Scientist: This site on Mini-circle protein mixes greasy tryptophan and phenylalanine rings with histidines and charged side chains. How does a binder cover the rings while giving the polar groups partners?

The target sequence is: MTATTTTPRTAPEAPDAPSAPDSRGALDAERTDLLAALATARAALTGTVRGLDDEQAGRRPTVSALCPGGLVKHVASMEETWLRFVVQGPSAMSFDLPDGVTWSDLKAGTAREIPQWAIDHQSDFRMRPGETLAGILERYEEVAARSEQVIASVPDLSATQPLPDAPWSEPGAVLSVRGVLMHVITETAQHAGHADILRETLDGRTST

The starting minibinder is: MRAYLRRRIRDFVRREAEEEGDEYDDEDIEEFVEFVLSFLSKYGPFSGSSSSSSEDDEDFEDFLAFLLRIFRRQRKKR

A model of the two together, with the target as the first chain:
């Protein structure tokens, strides 16, 4: 017996809510551990870019095309998108193709219109003119606070949403709240490692 | 997983460059790799559907080919 496509939006069967003023005020051990791991990964990332000026934050000091400010900006956008996905499902992701357009159509050039998400994505990992590292970090802090509120309020970390139909996903794939958190933690920690290398390269260029 | 994806994307770009007669230096290749990886980070925890479905590989390469077209157009507009 296999589950079918309609169950992810059904709230799990909840026991009677406790009468406490905030039934989420004492988070369970799993949520506590996952939020702590994410906070640790965020702090590692932001700690490695603090103190850079805006010019340094926009530099690409290695062949990887990464810059420190773009890395934080990307991670903030990634976390925000995935935590919207937890609440809204696939509509939180703005990469839908126009009706009747396939990936093969886009590859062949028969669909002349480039989706806005593709245009927007190019700037996602670069600092744009007028952006500051301080502003990017402030935005990331706001995203982090919203993420914590979402995770505290979801009824069940096992609840799932369908992933968008896409060439990098298996058809019919779903992802749980727990799975989203694990993905965000993994990506944030990985980029913190990248930021360590970028920062070391910038600092190691001192005139001696 | 990320190292596997980087290699797969690099191999794709090198193959496309060879077939098209295009010249991509190492910086261009790595810039495209980051363009793709950043997209996948935001929109799809890649499950590693690396278990050998040739149809999955074709769809993924169609996606890469589309992103490469976008990447090339943006470079020309500079």
């Amino acid at each position: 017996m296999t589950a079918t496509t309609t169950t992810p939006r059904t709230a799990p069967e909840a026991p009677d809510a406790p009468s406490a003023p905030d039934s989420r005020g004492a988070l369970d051990a799993e949520r506590t551990d996952l939020l702590a791991a994410l906070a640790t990964a965020r702090a590692a990332l932001t700690g490695t870019v603090r103190g850079l000026d805006d010019e340094q934050a926009g530099r690409r000091p290695t062949v990887s095309a990464l810059c420190p400010g773009g890395l934080v900006k990307h991670v903030a956008s990634m976390e925000e998108t995935w935590l919207r996905f937890v609440v809204q499902g696939p509509s939180a992701m703005s990469f839908d193709l126009p009706d009747g357009v396939t990936w093969s159509d886009l590859k062949a050039g028969t669909a002349r219109e480039i989706p806005q998400w593709a245009i927007d994505h190019q700037s996602d990992f670069r600092m744009r003119p007028g952006e500051t590292l301080a502003g990017i970090l402030e935005r990331y802090e706001e995203v982090a606070a919203r993420s914590e509120q979402v995770i505290a309020s979801v009824p069940d970390l096992s609840a799932t949403q369908p992933l968008p139909d896409a060439p990098w996903s298996e058809p019919g794939a779903v992802l749980s709240v727990r799975g989203v958190l694990m993905h965000v933690i993994t990506e944030t920690a990985q980029h913190a490692g990248h930021a360590d290398i970028l920062r070391e390269t910038l600092d190691g260029r001192t005139s001696t | 997983m990320r190292a596997y994806l980087r290699r797969r994307i690099r191999d794709f770009v090198r193959r496309e460059a060879e077939e098209e007669g295009d010249e991509y230096d190492d910086e261009d290749i790595e810039e495209f790799v980051e363009f793709v990886l950043s997209f996948l980070s935001k929109y799809g925890p890649f499950s590693g559907s690396s278990s050998s479905s040739s149809e999955d590989d074709e769809d993924f390469e169609d996606f890469l080919a589309f992103l490469l077209r976008i990447f090339r157009r943006q470079r020309k507009k500079r």

Colleague: We can compare each design with the parent sequence, meaning the best one so far. Every structure and binding effect here is computed, not measured.

Scientist: Explain what F39N+D62K does to binding.

Colleague: It impairs predicted binding, so neither mutation stays. In the parent, binder Phe39 in helix 2 lies against target Trp117, His121 and Trp168, while Asp62 in helix 3 forms a salt bridge with target Lys107. The mutant cannot be placed reliably. Lost aromatic packing and charge repulsion are both plausible causes.

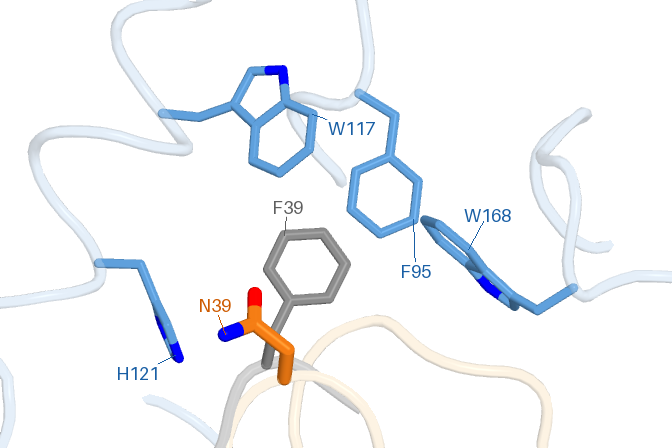
F39N beside target Phe95, Trp117, His121 and Trp168, with the old side chain gray, the new one orange and target residues blue. Only one of the repeated predictions is pictured each time, with dashes for its possible hydrogen bonds; the text goes by what most predictions agree on, which may be fewer bonds.

Scientist: If the binder carried E30L+E34L+F46D+R69K, would binding get stronger?

Colleague: No, modelled binding stays about the same, and the parent stands. The helix 2 leucines rest against target Val63, Ser64 and Leu66, while loop position 46 remains peripheral. Binder Lys69 hydrogen-bonds to the target backbone at Lys107 instead of Leu106, apparently an even trade.

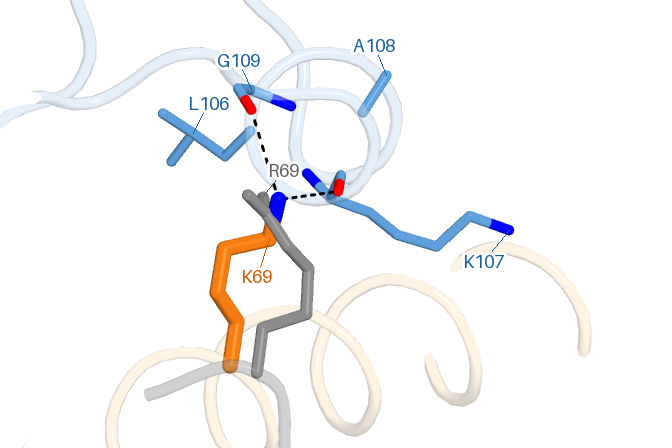
R69K with target Leu106, Lys107, Ala108 and Gly109.

Scientist: Does E31Q+F35Q+S49N+I70G do anything to binding at all?

Colleague: Not really; it is predicted to be neutral and is dropped. The binder loses Glu31's salt bridges to target Arg60 and Arg126, along with the packing of its own Phe35 and Ile70. Position 49 offers little either way. New contacts from binder Ser38, Lys42 and Phe66 may compensate.

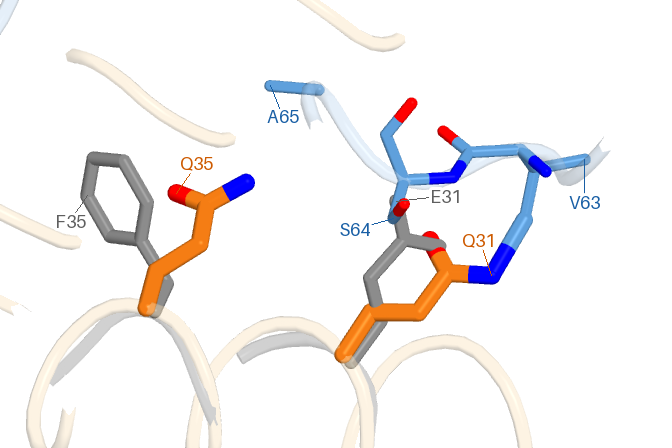
E31Q+F35Q near target Val63, Ser64 and Ala65, with the old binder laid onto the new pose.

Scientist: What does R2Y+F63V do to affinity?

Colleague: Nothing meaningful; computed affinity holds steady, so the parent remains. In helix 1, binder Tyr2 replaces a salt bridge to target Glu187 with a hydrogen bond. Binder Val63 loses target Trp103 but retains Pro167 and Trp168, suggesting that a ring is dispensable there.

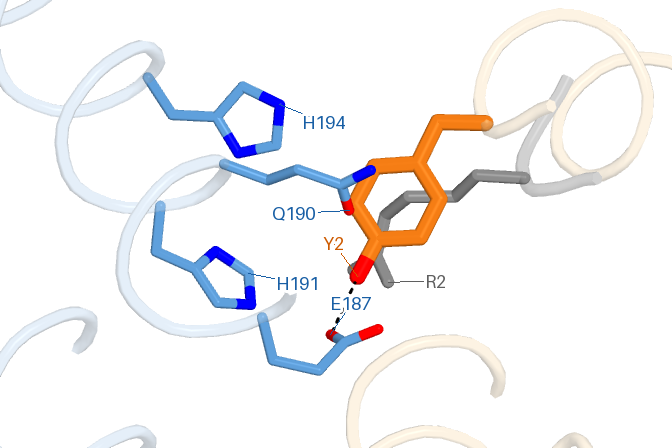
R2Y with target Glu187, Gln190, His191 and His194.

Scientist: Is it correct to say that S41N+K42V outperforms the parent sequence?

Colleague: No, it underperforms in the predictions and is discarded. Late in helix 2, binder Ser41 hydrogen-bonds to target His74 and Glu187, and binder Lys42 reaches target Ser77 and Asp124. Asparagine may crowd the site, and valine cannot replace lysine's salt bridge, but no dependable mutant structure is available to settle the cause.

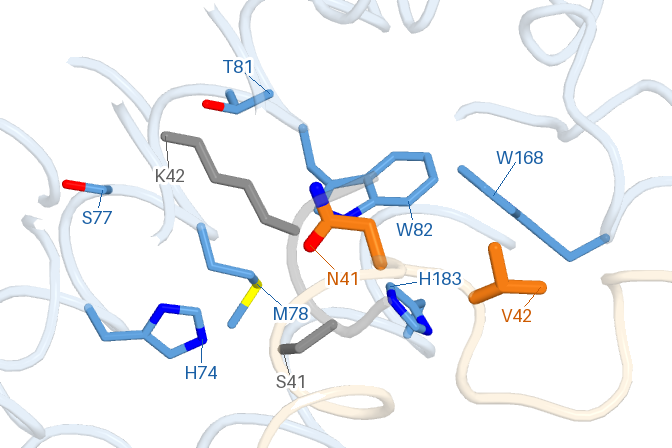
S41N+K42V with target His74, Ser77, Met78, Thr81, Trp82, Trp168 and His183.

Scientist: Explain what F39L does to binding.

Colleague: It leaves predicted binding unchanged, so Phe39 stays. Leucine meets the same target rings and adds Phe95, although the binder loses contacts from Phe35 and Ala65. A nonaromatic hydrophobic side chain seems sufficient here.

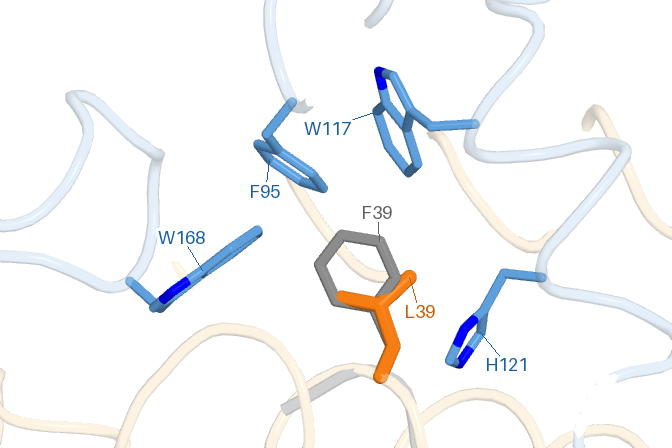
F39L among target Phe95, Trp117, His121 and Trp168.

Scientist: With P45D+R73Y, would binding get stronger?

Colleague: No, it is expected to stay about the same, and neither is kept. Binder loop position 45 leaves target Trp82 and His183, and position 73 in helix 3 leaves target Ile114. The contacts don't explain why these losses are tolerated.

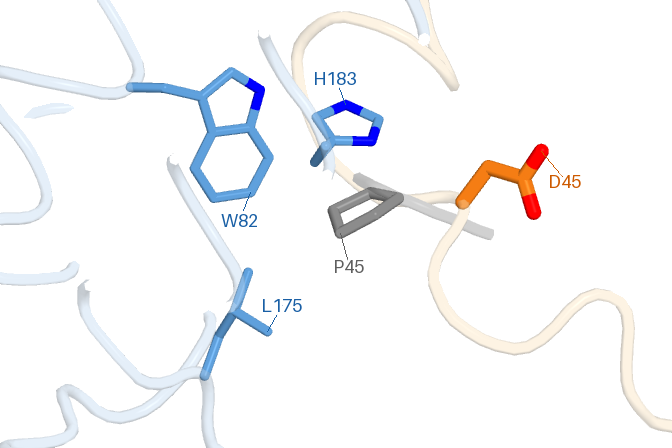
P45D with target Trp82, Leu175 and His183.

Scientist: Does F66I do anything to binding?

Colleague: Yes, it greatly strengthens predicted binding and becomes the parent sequence. In helix 3, binder Phe66 lies against target Trp103, Leu106 and Trp117; isoleucine instead meets Trp103, Lys107 and Pro167. Binder Phe39 gains target Phe95, and binder Arg73 bonds to target Ala111's backbone, though some other contacts disappear. The smaller, branched side chain probably lets the helix settle more comfortably.

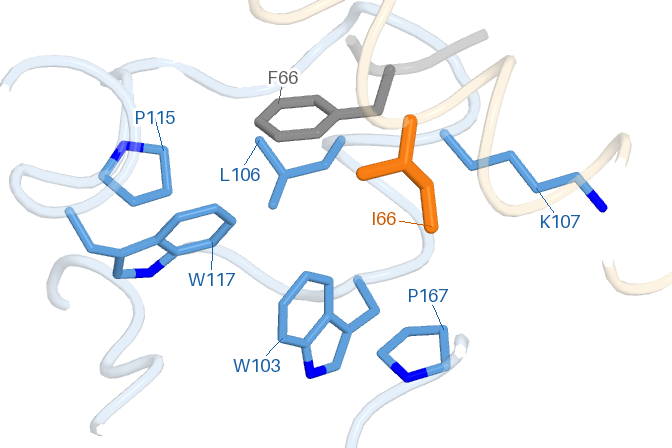
F66I with target Trp103, Leu106, Lys107, Pro115, Trp117 and Pro167.

Scientist: What does S38T+R69N do to affinity?

Colleague: It raises computed affinity, and both carry forward. Binder Thr38 preserves serine's hydrogen bond to target His121 and adds packing against Phe125, plausibly through its extra methyl. Binder Asn69 bonds to the target backbone at both Leu106 and Lys107, where arginine in this parent bonds only to Lys107. Either mutation could supply the gain.

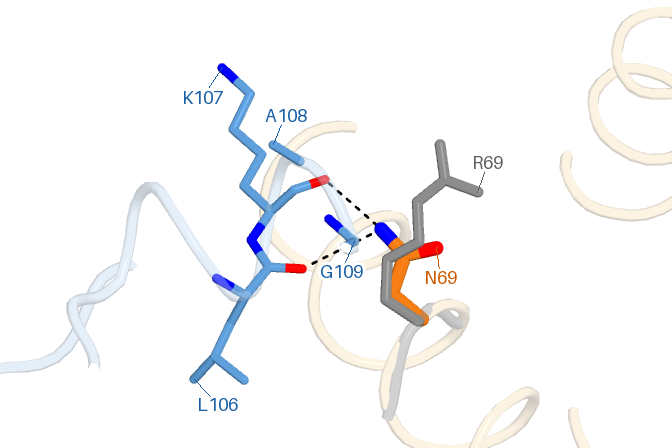
R69N with target Leu106, Lys107, Ala108 and Gly109.

Scientist: Is it correct that D59R+Q74L outperforms the parent sequence?

Colleague: Yes, it is predicted to, and it becomes the parent. In helix 3, binder Arg59 lies along target Pro167, Trp168 and Ser169, where aspartate has no lasting contact. Binder Leu74 trades a hydrogen bond to target Ala118's backbone for packing against Ile114, Ile119 and Gln122. Together they probably bury more surface.

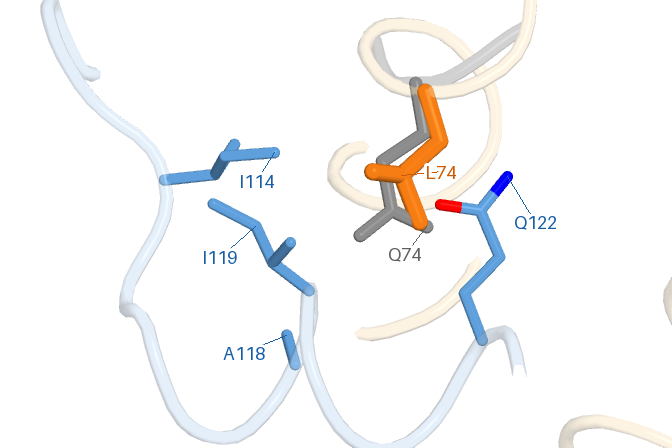
Q74L with target Ile114, Ala118, Ile119 and Gln122.

Scientist: Explain what S41G+G44V+F63S+I70Q does to binding.

Colleague: It enhances modelled binding, and all four are kept. Binder Gly41 gives up serine's side-chain hydrogen bonds but retains backbone bonds to target Trp82 and His183. In the binder's loop, Val44 now meets target Trp168, and Pro45 gains target Leu163 and Leu175. Binder Ser63 still touches Trp168, while Gln70 keeps only target Ala118. Better loop packing may outweigh the losses, though no single mutation can take the credit.

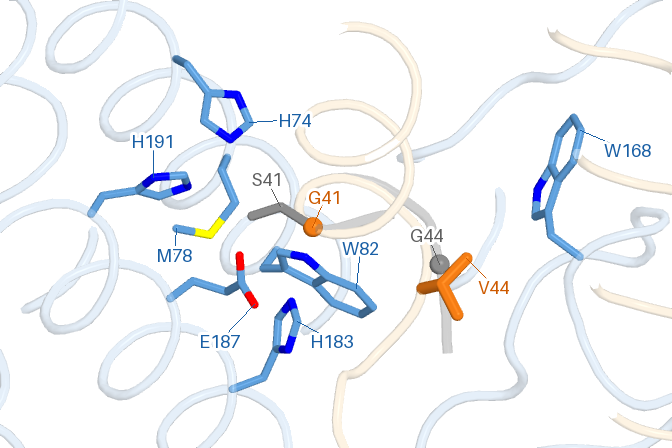
S41G+G44V with target His74, Met78, Trp82, Trp168, His183, Glu187 and His191.

Scientist: If the binder carried F32Y, would binding get stronger?

Colleague: No, predicted binding stays similar, and the parent stands. Neither ring at this helix 2 position holds a target contact, so the added hydroxyl apparently finds no partner there.

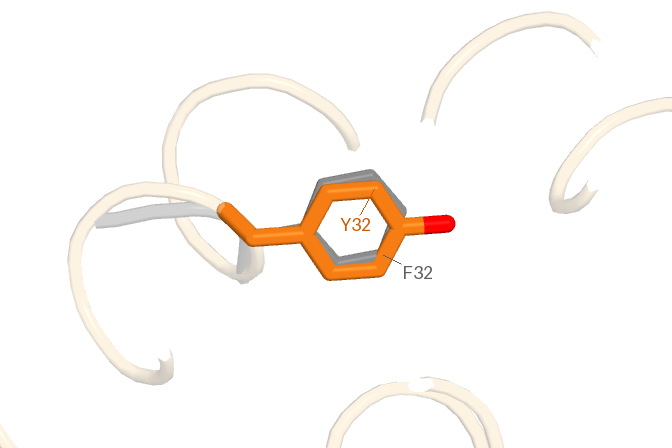
F32Y, with no target residue close enough to draw.

Scientist: Does D11E do anything at all?

Colleague: Not really; it is neutral in the model and is not kept. It lengthens an acidic side chain in helix 1 that still makes no lasting target contact.

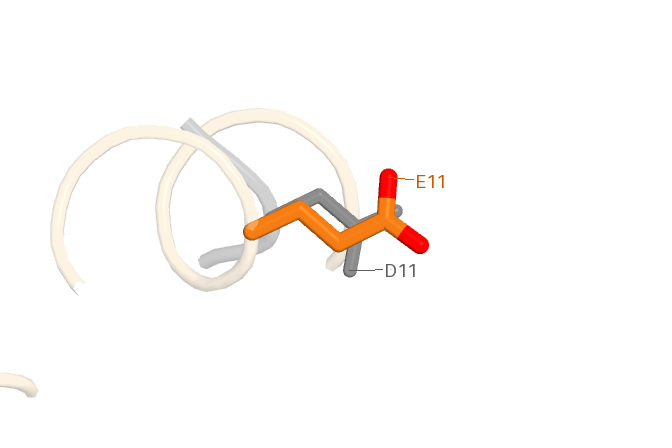
D11E, with no target residue near enough to show.

Scientist: What does Y43F+S63N do to affinity?

Colleague: Predicted affinity holds steady, so the parent remains. Binder Phe43 meets target Thr81, Met93 and Phe95 just as tyrosine does, suggesting the hydroxyl is unnecessary. Binder Asn63 adds target Pro167, while binder Arg59 loses Trp168 and Ser169, perhaps offsetting that.

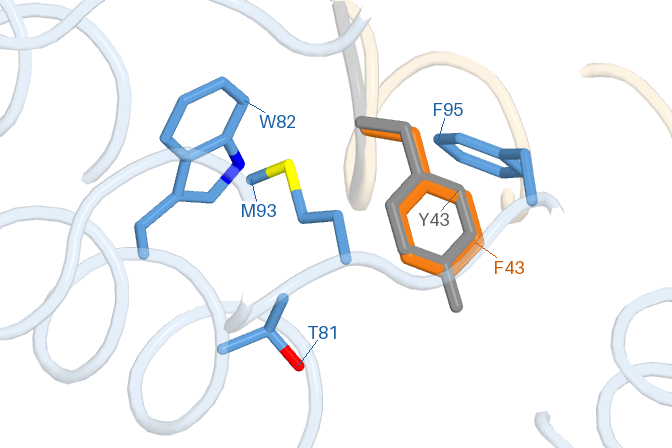
Y43F with target Thr81, Trp82, Met93 and Phe95.

Scientist: Is it correct that D22L+E34D outperforms the parent sequence?

Colleague: No, computed binding is on par, and neither is adopted. Binder loop position 22 stays out of the interface. Binder Asp34 gains hydrogen bonds to target Ser64 and the Ala65 backbone but loses packing against Phe125, a seemingly balanced exchange.

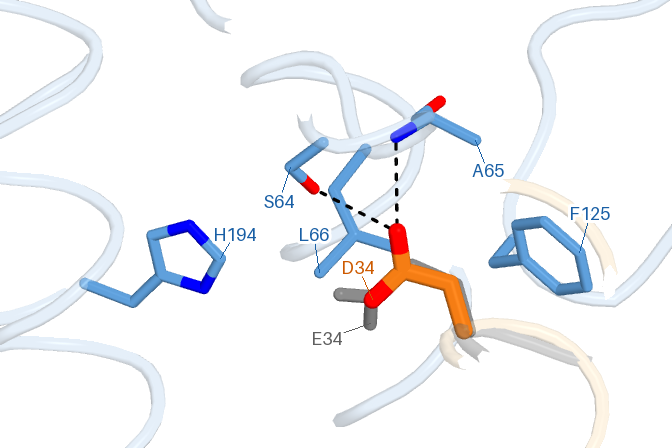
E34D with target Ser64, Ala65, Leu66, Phe125 and His194.

Scientist: Which design is best overall?

Colleague: The one carrying S38T+S41G+G44V+D59R+F63S+F66I+R69N+I70Q+Q74L. It is predicted to bind far better than the start, with a confidently modelled interface.

Its sequence is: MRAYLRRRIRDFVRREAEEEGDEYDDEDIEEFVEFVLTFLGKYVPFSGSSSSSSEDDERFEDSLAILLNQFRRLRKKR

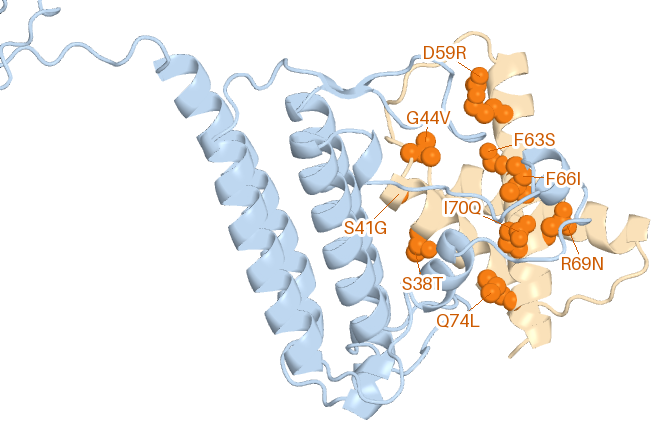
The final complex, with the target pale blue, the binder pale orange and side chains that differ from the start as orange spheres.

Scientist: So what does this target want from a binder?

Colleague: The predictions most clearly favor isoleucine over phenylalanine at binder position 66, against target Trp103 and Pro167. With evidence only from combined mutations, they also favor a short amide at 69 to bond with the target backbone, leucine at 74 and a long arginine at 59.

Along the binder's helix 2 and its following loop, the favored design has threonine at 38, phenylalanine or leucine at 39, tiny glycine at 41, lysine at 42 facing target Asp124, a ring at 43, and valine and proline at 44 and 45.

The predictions argue against a polar residue at 39 combined with a positive charge at 62, and against enlarging 41 while removing the lysine at 42. They show little benefit from the mutations at positions outside the interface, such as 11, 22 and 32.